# Editing a minibinder against a Tuberaceae ankyrin

The target is an ankyrin protein from Tuberaceae.

Target sequence: MGRIGALKILLERPDIDVNVENQKQESPLQHLLGKGDEATLRALLQDKRVDVNRPSKNGRAPIHEAIRRNRTIILGMLMEDSRINVNSVGHGGWAPLHLAIRMRNDKAFHMALEHPDINVNAQDESGQTPLHFAVRWEVAHMLVALVKRRDVKFDLTNIFGRTAFKYAVESGQVELAQLFPPDAGRV

Starting binder: MREKILHILAVARAVYAGKPVSRENLERALRYLKEEIPPEIMEMYMPERERQELIKKIEELLK

Computed backbone of the complex, before any changes:
């Protein structure tokens, strides 16, 4: 019996918990995401009972797992789903943009950045924004994309009182500092 | 380990905001930073330069 065929039989039951976890404490969505089974996961997502935000046992939401595992097609499926919380936070308070920058995952970064509900100004547990992450991990092309956003805030400070620009200057990252607009975060 | 990191972050937040922190809490944060939490784990939360800066600020407050 194919995986999709078995899934369709299971989903015909109105009383089933489609989010029931296996012995590894994985929901069906998390399990299929881990396997990279795009076709079966696409079929599962057709069921409105699926919790597309249900974290794994490690506390990571499906969107974080898709970024971490570089499951770009599955990430796209999740991003298209109206139920998705694209701003879910994981370990360290990292939002999807933080994780995509840290992993240098260009596709995930742009998919997240282009989502209409994305918070480009999310602050992690140390007050770091995606701008701070792009400077810290020296990802110039992601920094360029972030500074072009009309909704990006340059004045947010981390717990050390530093804007991303101030952090770039104080770390001696002159090339990255030059990518900021003239008046952005110079306080 | 997470509790120790959260303590460090709370102390850092208070210290950089100019808020008072008890000597006991400063000493615990310093011990965690210098002796108990590997720097590579702490790197997830703060760059090494900020970690060293925080250590220095705590040491000054303990004088």
């Amino acid at each position: 019996m194919g995986r999709i065929g078995a899934l369709k039989i299971l989903l015909e039951r109105p009383d089933i918990d489609v989010n029931v976890e296996n012995q590894k404490q994985e929901s069906p969505l998390q399990h299929l995401l881990g396997k990279g089974d795009e076709a079966t996961l696409r079929a599962l997502l057709q069921d409105k009972r699926v919790d597309v935000n249900r974290p794994s046992k490690n506390g990571r939401a499906p969107i974080h797992e898709a970024i971490r595992r570089n499951r770009t097609i599955i990430l796209g499926m999740l991003m298209e789903d109206s139920r998705i919380n694209v701003n879910s936070v994981g370990h360290g308070g990292w939002a999807p943009l933080h994780l995509a920058i840290r992993m240098r995952n260009d596709k995930a970064f742009h998919m997240a950045l282009e989502h209409p509900d994305i918070n480009v100004n999310a602050q992690d547990e140390s007050g770091q924004t995606p701008l701070h992450f792009a400077v810290r991990w020296e990802v110039a092309h992601m920094l360029v994309a972030l500074v072009k956003r009309r909704d990006v805030k340059f004045d947010l400070t981390n717990i050390f009182g530093r804007t991303a620009f101030k952090y770039a200057v104080e770390s001696g990252q002159v090339e990255l500092a030059q990518l900021f607009p003239p008046d952005a975060g110079r306080v | 380990m997470r509790e120790k990191i959260l303590h460090i972050l709370a102390v850092a937040r208070a210290v950089y905001a100019g808020k008072p922190v008890s000597r006991e809490n400063l000493e615990r944060a310093l011990r965690y930073l210098k002796e108990e939490i590997p720097p590579e784990i702490m790197e997830m939360y703060m760059p090494e330069r900020e970690r060293q800066e925080l250590i220095k600020k705590i040491e000054e407050l303990l004088k």

All structures and outcomes here are computed predictions, and none was measured by experiment.

## Round 1: Position 12

With asparagine in place of the binder's Ala12, the interface is predicted to become much weaker. Ala12, in helix 1, only grazes the target's Ile159, and the variant has no reliable bound pose. A larger, polar side chain may fit poorly beside that hydrophobic residue. The starting design remains the current lead.

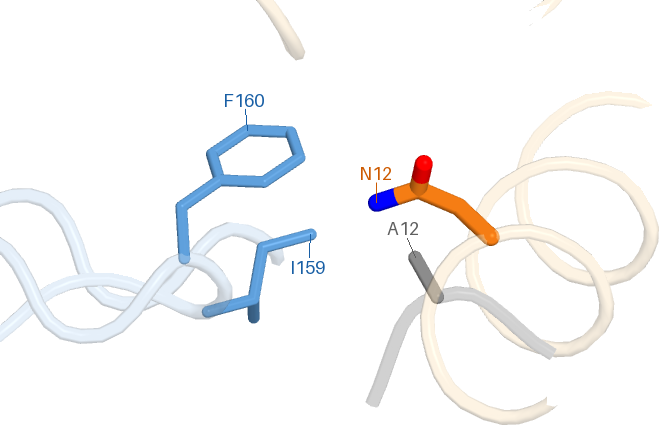
Asparagine in place of Ala12 near Ile159 and Phe160, with the old side chain gray, the new one orange and target residues blue. Only one of the repeated predictions is pictured each time, with dashes for its possible hydrogen bonds; the text follows the consensus of the predictions, so the two can differ.

## Round 2: Positions 2 and 16

Lysine in place of Arg2, together with valine in place of Tyr16, weakens predicted affinity. Both sit in helix 1. Arg2 forms a salt bridge with the target's Glu125, which lysine hardly reaches, while valine still rests against the target's Phe160. New contacts from helix 4 do not compensate. Either edit could be responsible, and neither is kept.

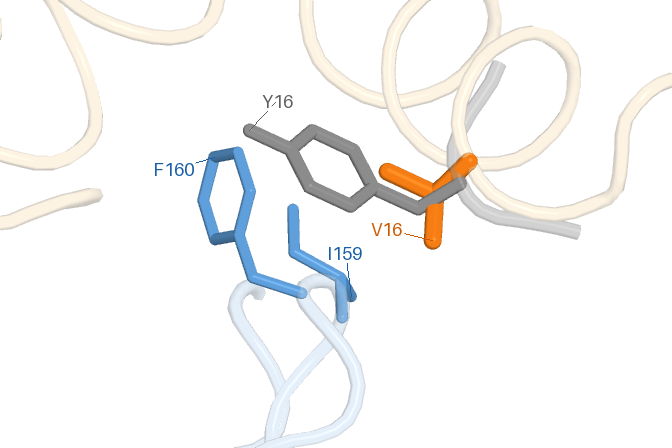
Valine in place of Tyr16, with the target's Ile159 and Phe160.

## Round 3: Position 16

Carrying aspartate in place of Tyr16, the binder is expected to bind far less well than the current lead. Tyrosine lays an aromatic ring against the target's Phe160, whereas the variant cannot be placed with confidence. Aspartate offers little nonpolar surface and is costly to shield from water, which probably makes it a poor neighbor for phenylalanine.

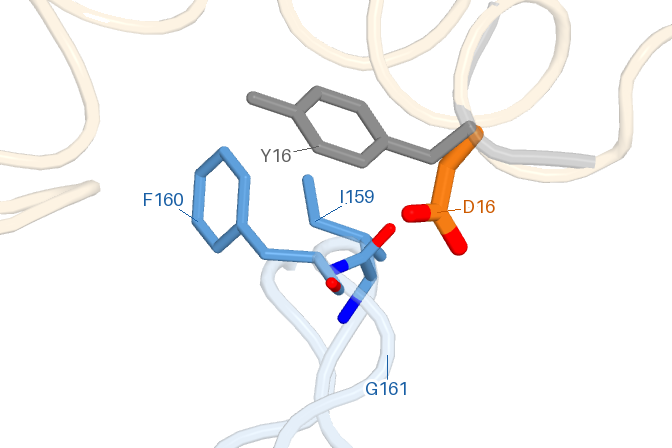
Aspartate in place of Tyr16, laid onto the earlier design's pose, with the target's Ile159, Phe160 and Gly161.

## Round 4: Position 43

With arginine in place of Glu43, the modelled interface becomes much weaker. Glu43, in helix 3, makes a backbone hydrogen bond to the target's Arg136, and no dependable pose survives the edit. That bond does not itself need glutamate, so repulsion between the two arginines is a plausible cause.

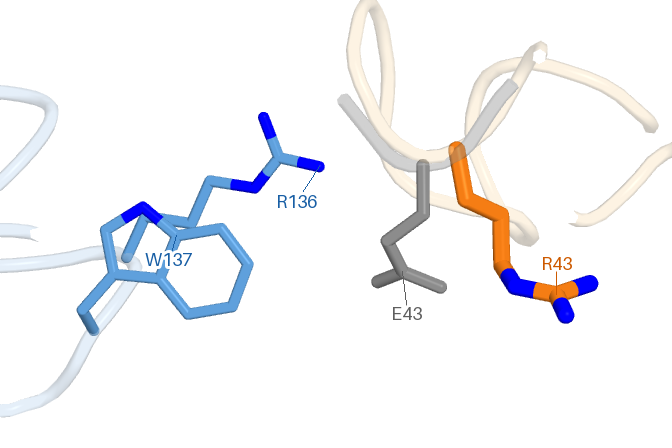
Arginine in place of Glu43, with the target's Arg136 and Trp137.

## Round 5: Position 2

Lysine in place of Arg2, this time alone, lowers predicted affinity. The salt bridge to the target's Glu125 disappears, and lysine finds no lasting partner. Positive charge is apparently not enough: arginine reaches farther, and its guanidinium group can offer a carboxylate two hydrogen bonds. Arg2 stays.

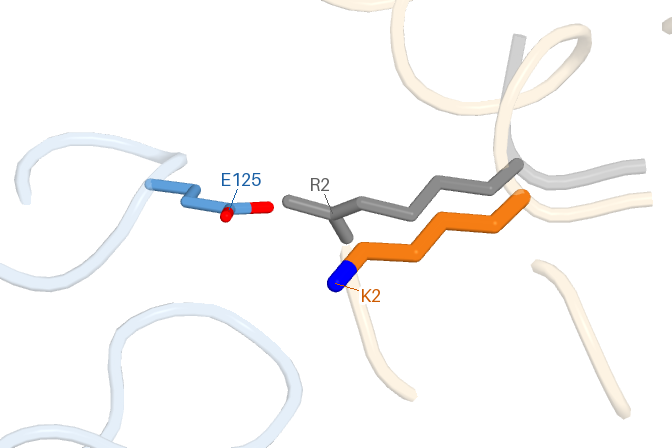
Lysine in place of Arg2, with the target's Glu125.

## Round 6: Position 44

Carrying leucine in place of Met44, the binder falls behind the current lead in predicted binding. Methionine, in helix 3, nestles against the target's His91 and Trp94. Leucine merely brushes Trp94 and Arg102, and the binder's Tyr45 loses its packing on the target's Gly92. Both side chains are hydrophobic, so the site seems to prefer methionine's long, flexible, unbranched shape.

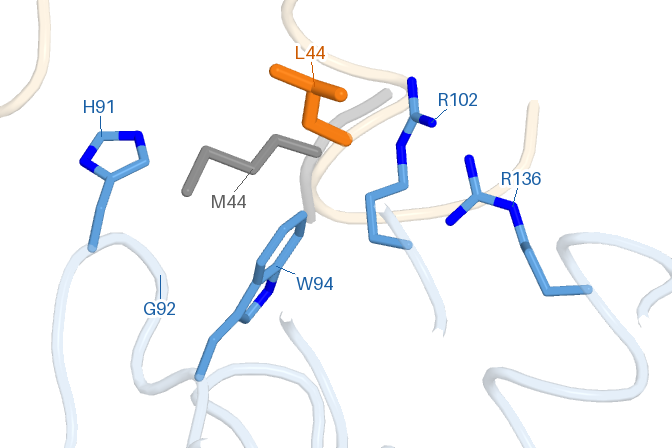
Leucine in place of Met44, with the target's His91, Gly92, Trp94, Arg102 and Arg136.

## Round 7: Positions 2 and 31

With lysine in place of both Arg2 and Arg31, the interface is computed to weaken. Position 31, in helix 2, has no stable target contact with either side chain, while position 2 again gives up its bridge to the target's Glu125. Since Lys2 alone is unfavorable, it could account for the result. The current lead is unchanged.

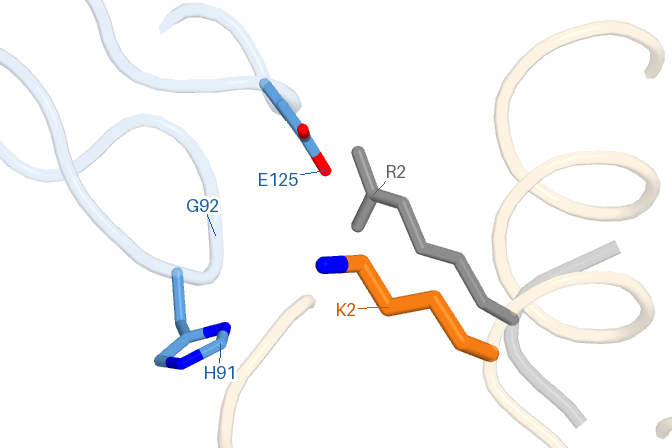
Lysine in place of Arg2, with the target's His91, Gly92 and Glu125.

## Round 8: Positions 16 and 46

Methionine in place of Tyr16, along with valine in place of Met46, reduces expected affinity. Position 46 lies in the loop between helices 3 and 4. Both positions press against the target's Phe160 before and after, and the binder's Glu50 adds packing on the target's Arg162. The contacts therefore do not explain the decline, and both edits are dropped.

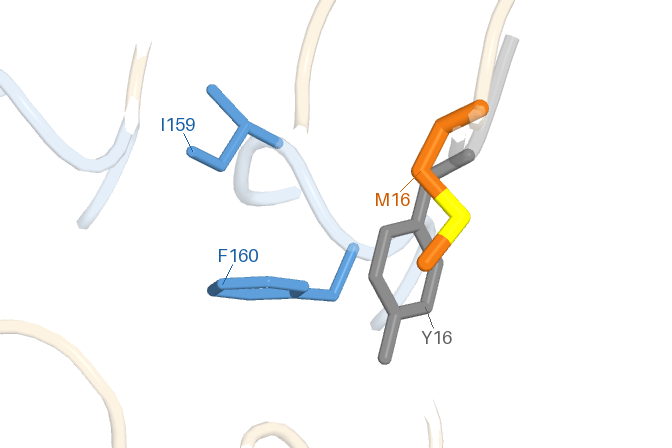
Methionine in place of Tyr16, with the target's Ile159 and Phe160.

## Round 9: Positions 9 and 53

Carrying valine in place of Leu9 and arginine in place of Glu53, the binder is predicted to be severely impaired. In the current lead, Leu9 in helix 1 leans on the target's Glu125, and Glu53 in helix 4 forms a salt bridge with its Arg162. The variant yields no trustworthy pose. Shortened packing and reversed charge could each contribute, and valine also suits helices less well than leucine.

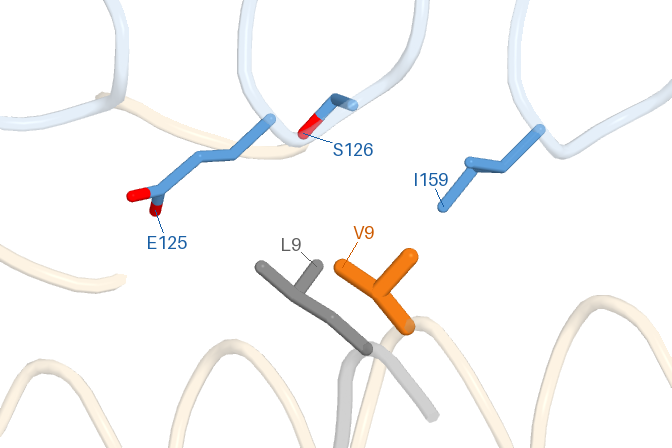
Valine in place of Leu9, with the target's Glu125, Ser126 and Ile159.

## Round 10: Positions 6 and 46

With tyrosine in place of Leu6 and tryptophan in place of Met46, the predicted interface weakens. In helix 1, tyrosine turns a glancing contact with the target's Glu125 into packing and a hydrogen bond. Tryptophan, however, leaves the target's Phe160 and only skims Arg136 and Trp137.

The binder shifts, with Glu43 and Met44 now engaging the target's Arg102. It loses the links from Arg2 and Arg13 to Glu125 and from Glu43 to Arg136. The added bulk may buy new contacts at the expense of established ones, and neither edit is retained.

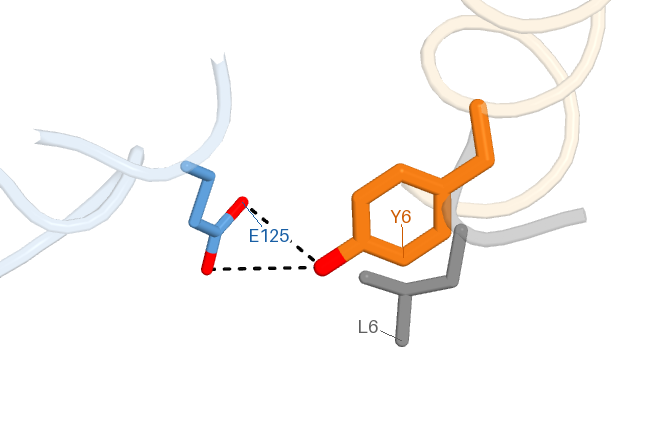
Tyrosine in place of Leu6, with the target's Glu125.

## Round 11: Positions 5 and 50

Methionine in place of Ile5, paired with aspartate in place of Glu50, improves predicted affinity. Position 5, in helix 1, makes no persistent target contact either way. In helix 4, aspartate preserves both the packing on the target's Phe160 and the salt bridge to Arg162. Elsewhere, the binder's Glu43 gains packing on the target's Trp137, and its Tyr45 on Glu125.

The shorter acid might let the binder settle closer, but the two edits cannot be credited separately. Both enter the current lead.

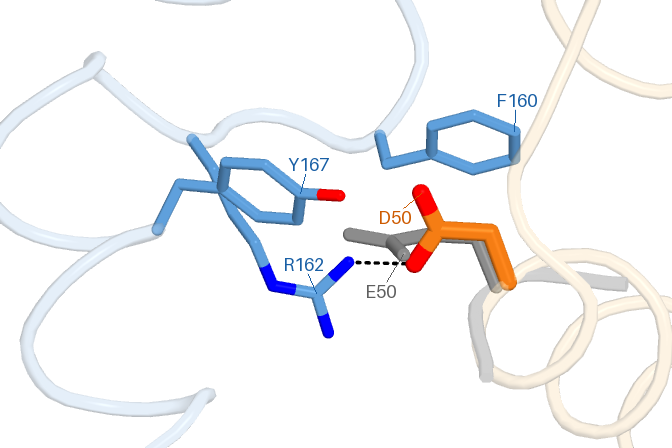
Aspartate in place of Glu50, with the target's Phe160, Arg162 and Tyr167.

## Round 12: Positions 43 and 53

Carrying serine in place of Glu43 and lysine in place of Glu53, the binder is expected to bind less well than the current lead. Serine keeps the backbone hydrogen bond to the target's Arg136 but no longer packs on Trp137. Lysine trades a salt bridge for a like charge beside the target's Arg162. Either change could hurt, and both glutamates stay.

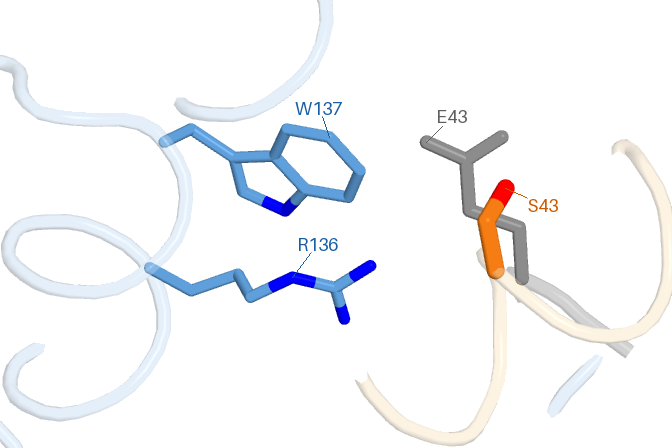
Serine in place of Glu43, with the target's Arg136 and Trp137.

## Round 13: Position 47

With alanine in place of Pro47, the interface is predicted to become stronger. This loop proline packs against the target's Arg136 and Tyr167, which alanine scarcely meets. Yet two backbone hydrogen bonds appear, from the binder's Met44 to the target's Trp94 and from Met46 to Arg136. Removing proline's rigid ring probably lets the neighboring backbone adjust to these partners. Ala47 joins Met5 and Asp50 in the current lead.

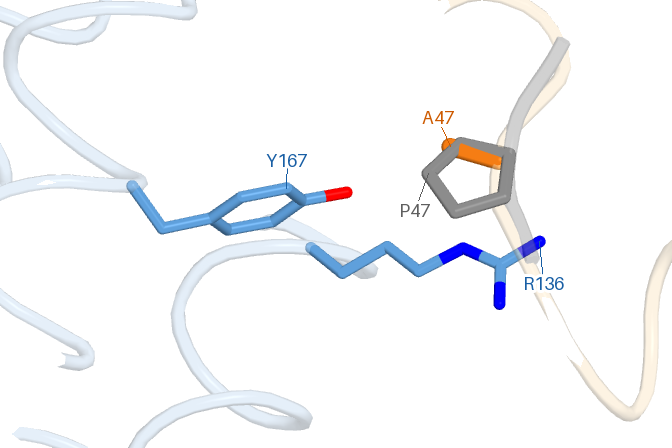
Alanine in place of Pro47, with the target's Arg136 and Tyr167.

## Round 14: Position 46

Tryptophan in place of Met46, now by itself, sharply lowers computed affinity. It packs on the target's Ile159 and Phe160 and hydrogen-bonds to Ser126, but the backbone bond to Arg136 is gone. The binder's Arg13, Glu43 and Met44 also lose their packing on Ile159, Trp137 and His91, respectively. The large ring seems to fit only by disturbing its surroundings, so Met46 stays.

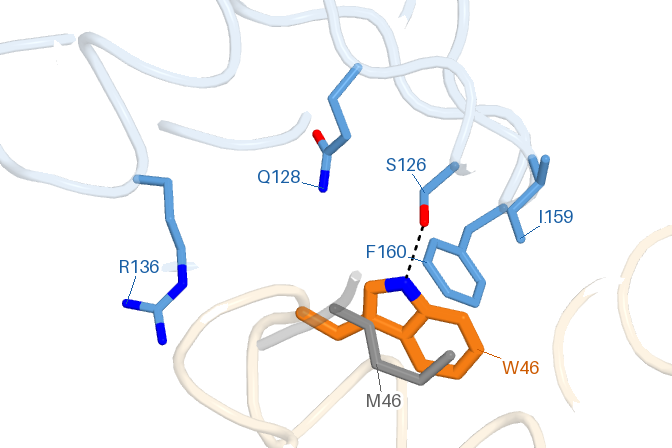
Tryptophan in place of Met46, with the target's Ser126, Gln128, Arg136, Ile159 and Phe160.

## Round 15: Positions 43 and 49

Carrying phenylalanine in place of Glu43 and lysine in place of Arg49, the binder trails the current lead in predicted binding. Phenylalanine maintains the contacts with the target's Arg136 and Trp137. In helix 4, Arg49 by now only grazes the target's Glu170 and Ser171, whereas lysine hydrogen-bonds to the Glu170 backbone. The binder's Met44 loses its backbone bond to the target's Trp94. That loss, or removing a negative charge near Arg136, may explain the result. Neither edit is kept.

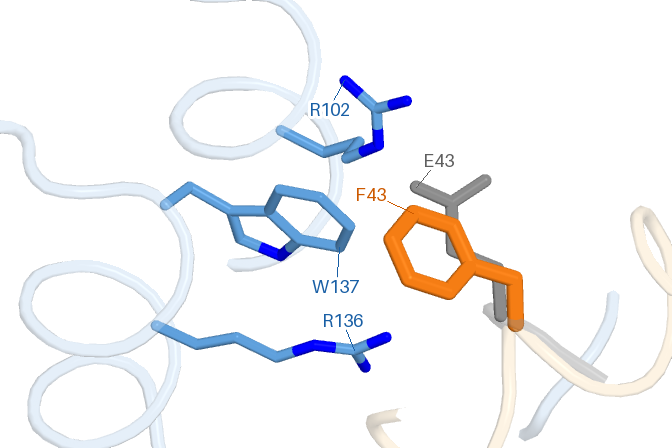
Phenylalanine in place of Glu43, with the target's Arg102, Arg136 and Trp137.

## The final design

The best design overall comes from round 13, with methionine in place of Ile5, alanine in place of Pro47 and aspartate in place of Glu50. Its interface is confidently modelled, and it is predicted to bind far better than the starting design.

Final binder: MREKMLHILAVARAVYAGKPVSRENLERALRYLKEEIPPEIMEMYMAERDRQELIKKIEELLK

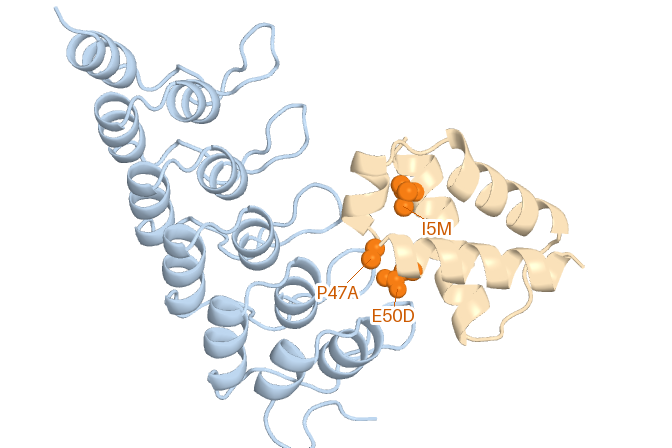
The whole final complex, with the target pale blue, the binder pale orange and the side chains that differ from the start as orange spheres.

## What this target wants from a binder

In helix 1, the predictions favor arginine over lysine at position 2 for pairing with the target's Glu125, which Leu9 and Arg13 also engage. Beside the target's Ile159 and Phe160, they favor a small alanine at 12 and nonpolar surface at 16, where no variant beats tyrosine.

In helix 3 and the following loop, they favor methionine at 44 against the target's His91 and Trp94, and at 46 against Phe160. Tyr45 adds contacts with the target's Gly92 and Ser126. Alanine is preferred to proline at 47, apparently because it allows extra backbone hydrogen bonds.

The favored design also faces the target's arginines with acids: Glu43 near Arg136, and Asp50 and Glu53 paired with Arg162. The predictions argue against positive charge at 43 and probably at 53, where it appears only alongside other edits. They also argue against asparagine at 12, aspartate at 16, leucine at 44 and tryptophan at 46.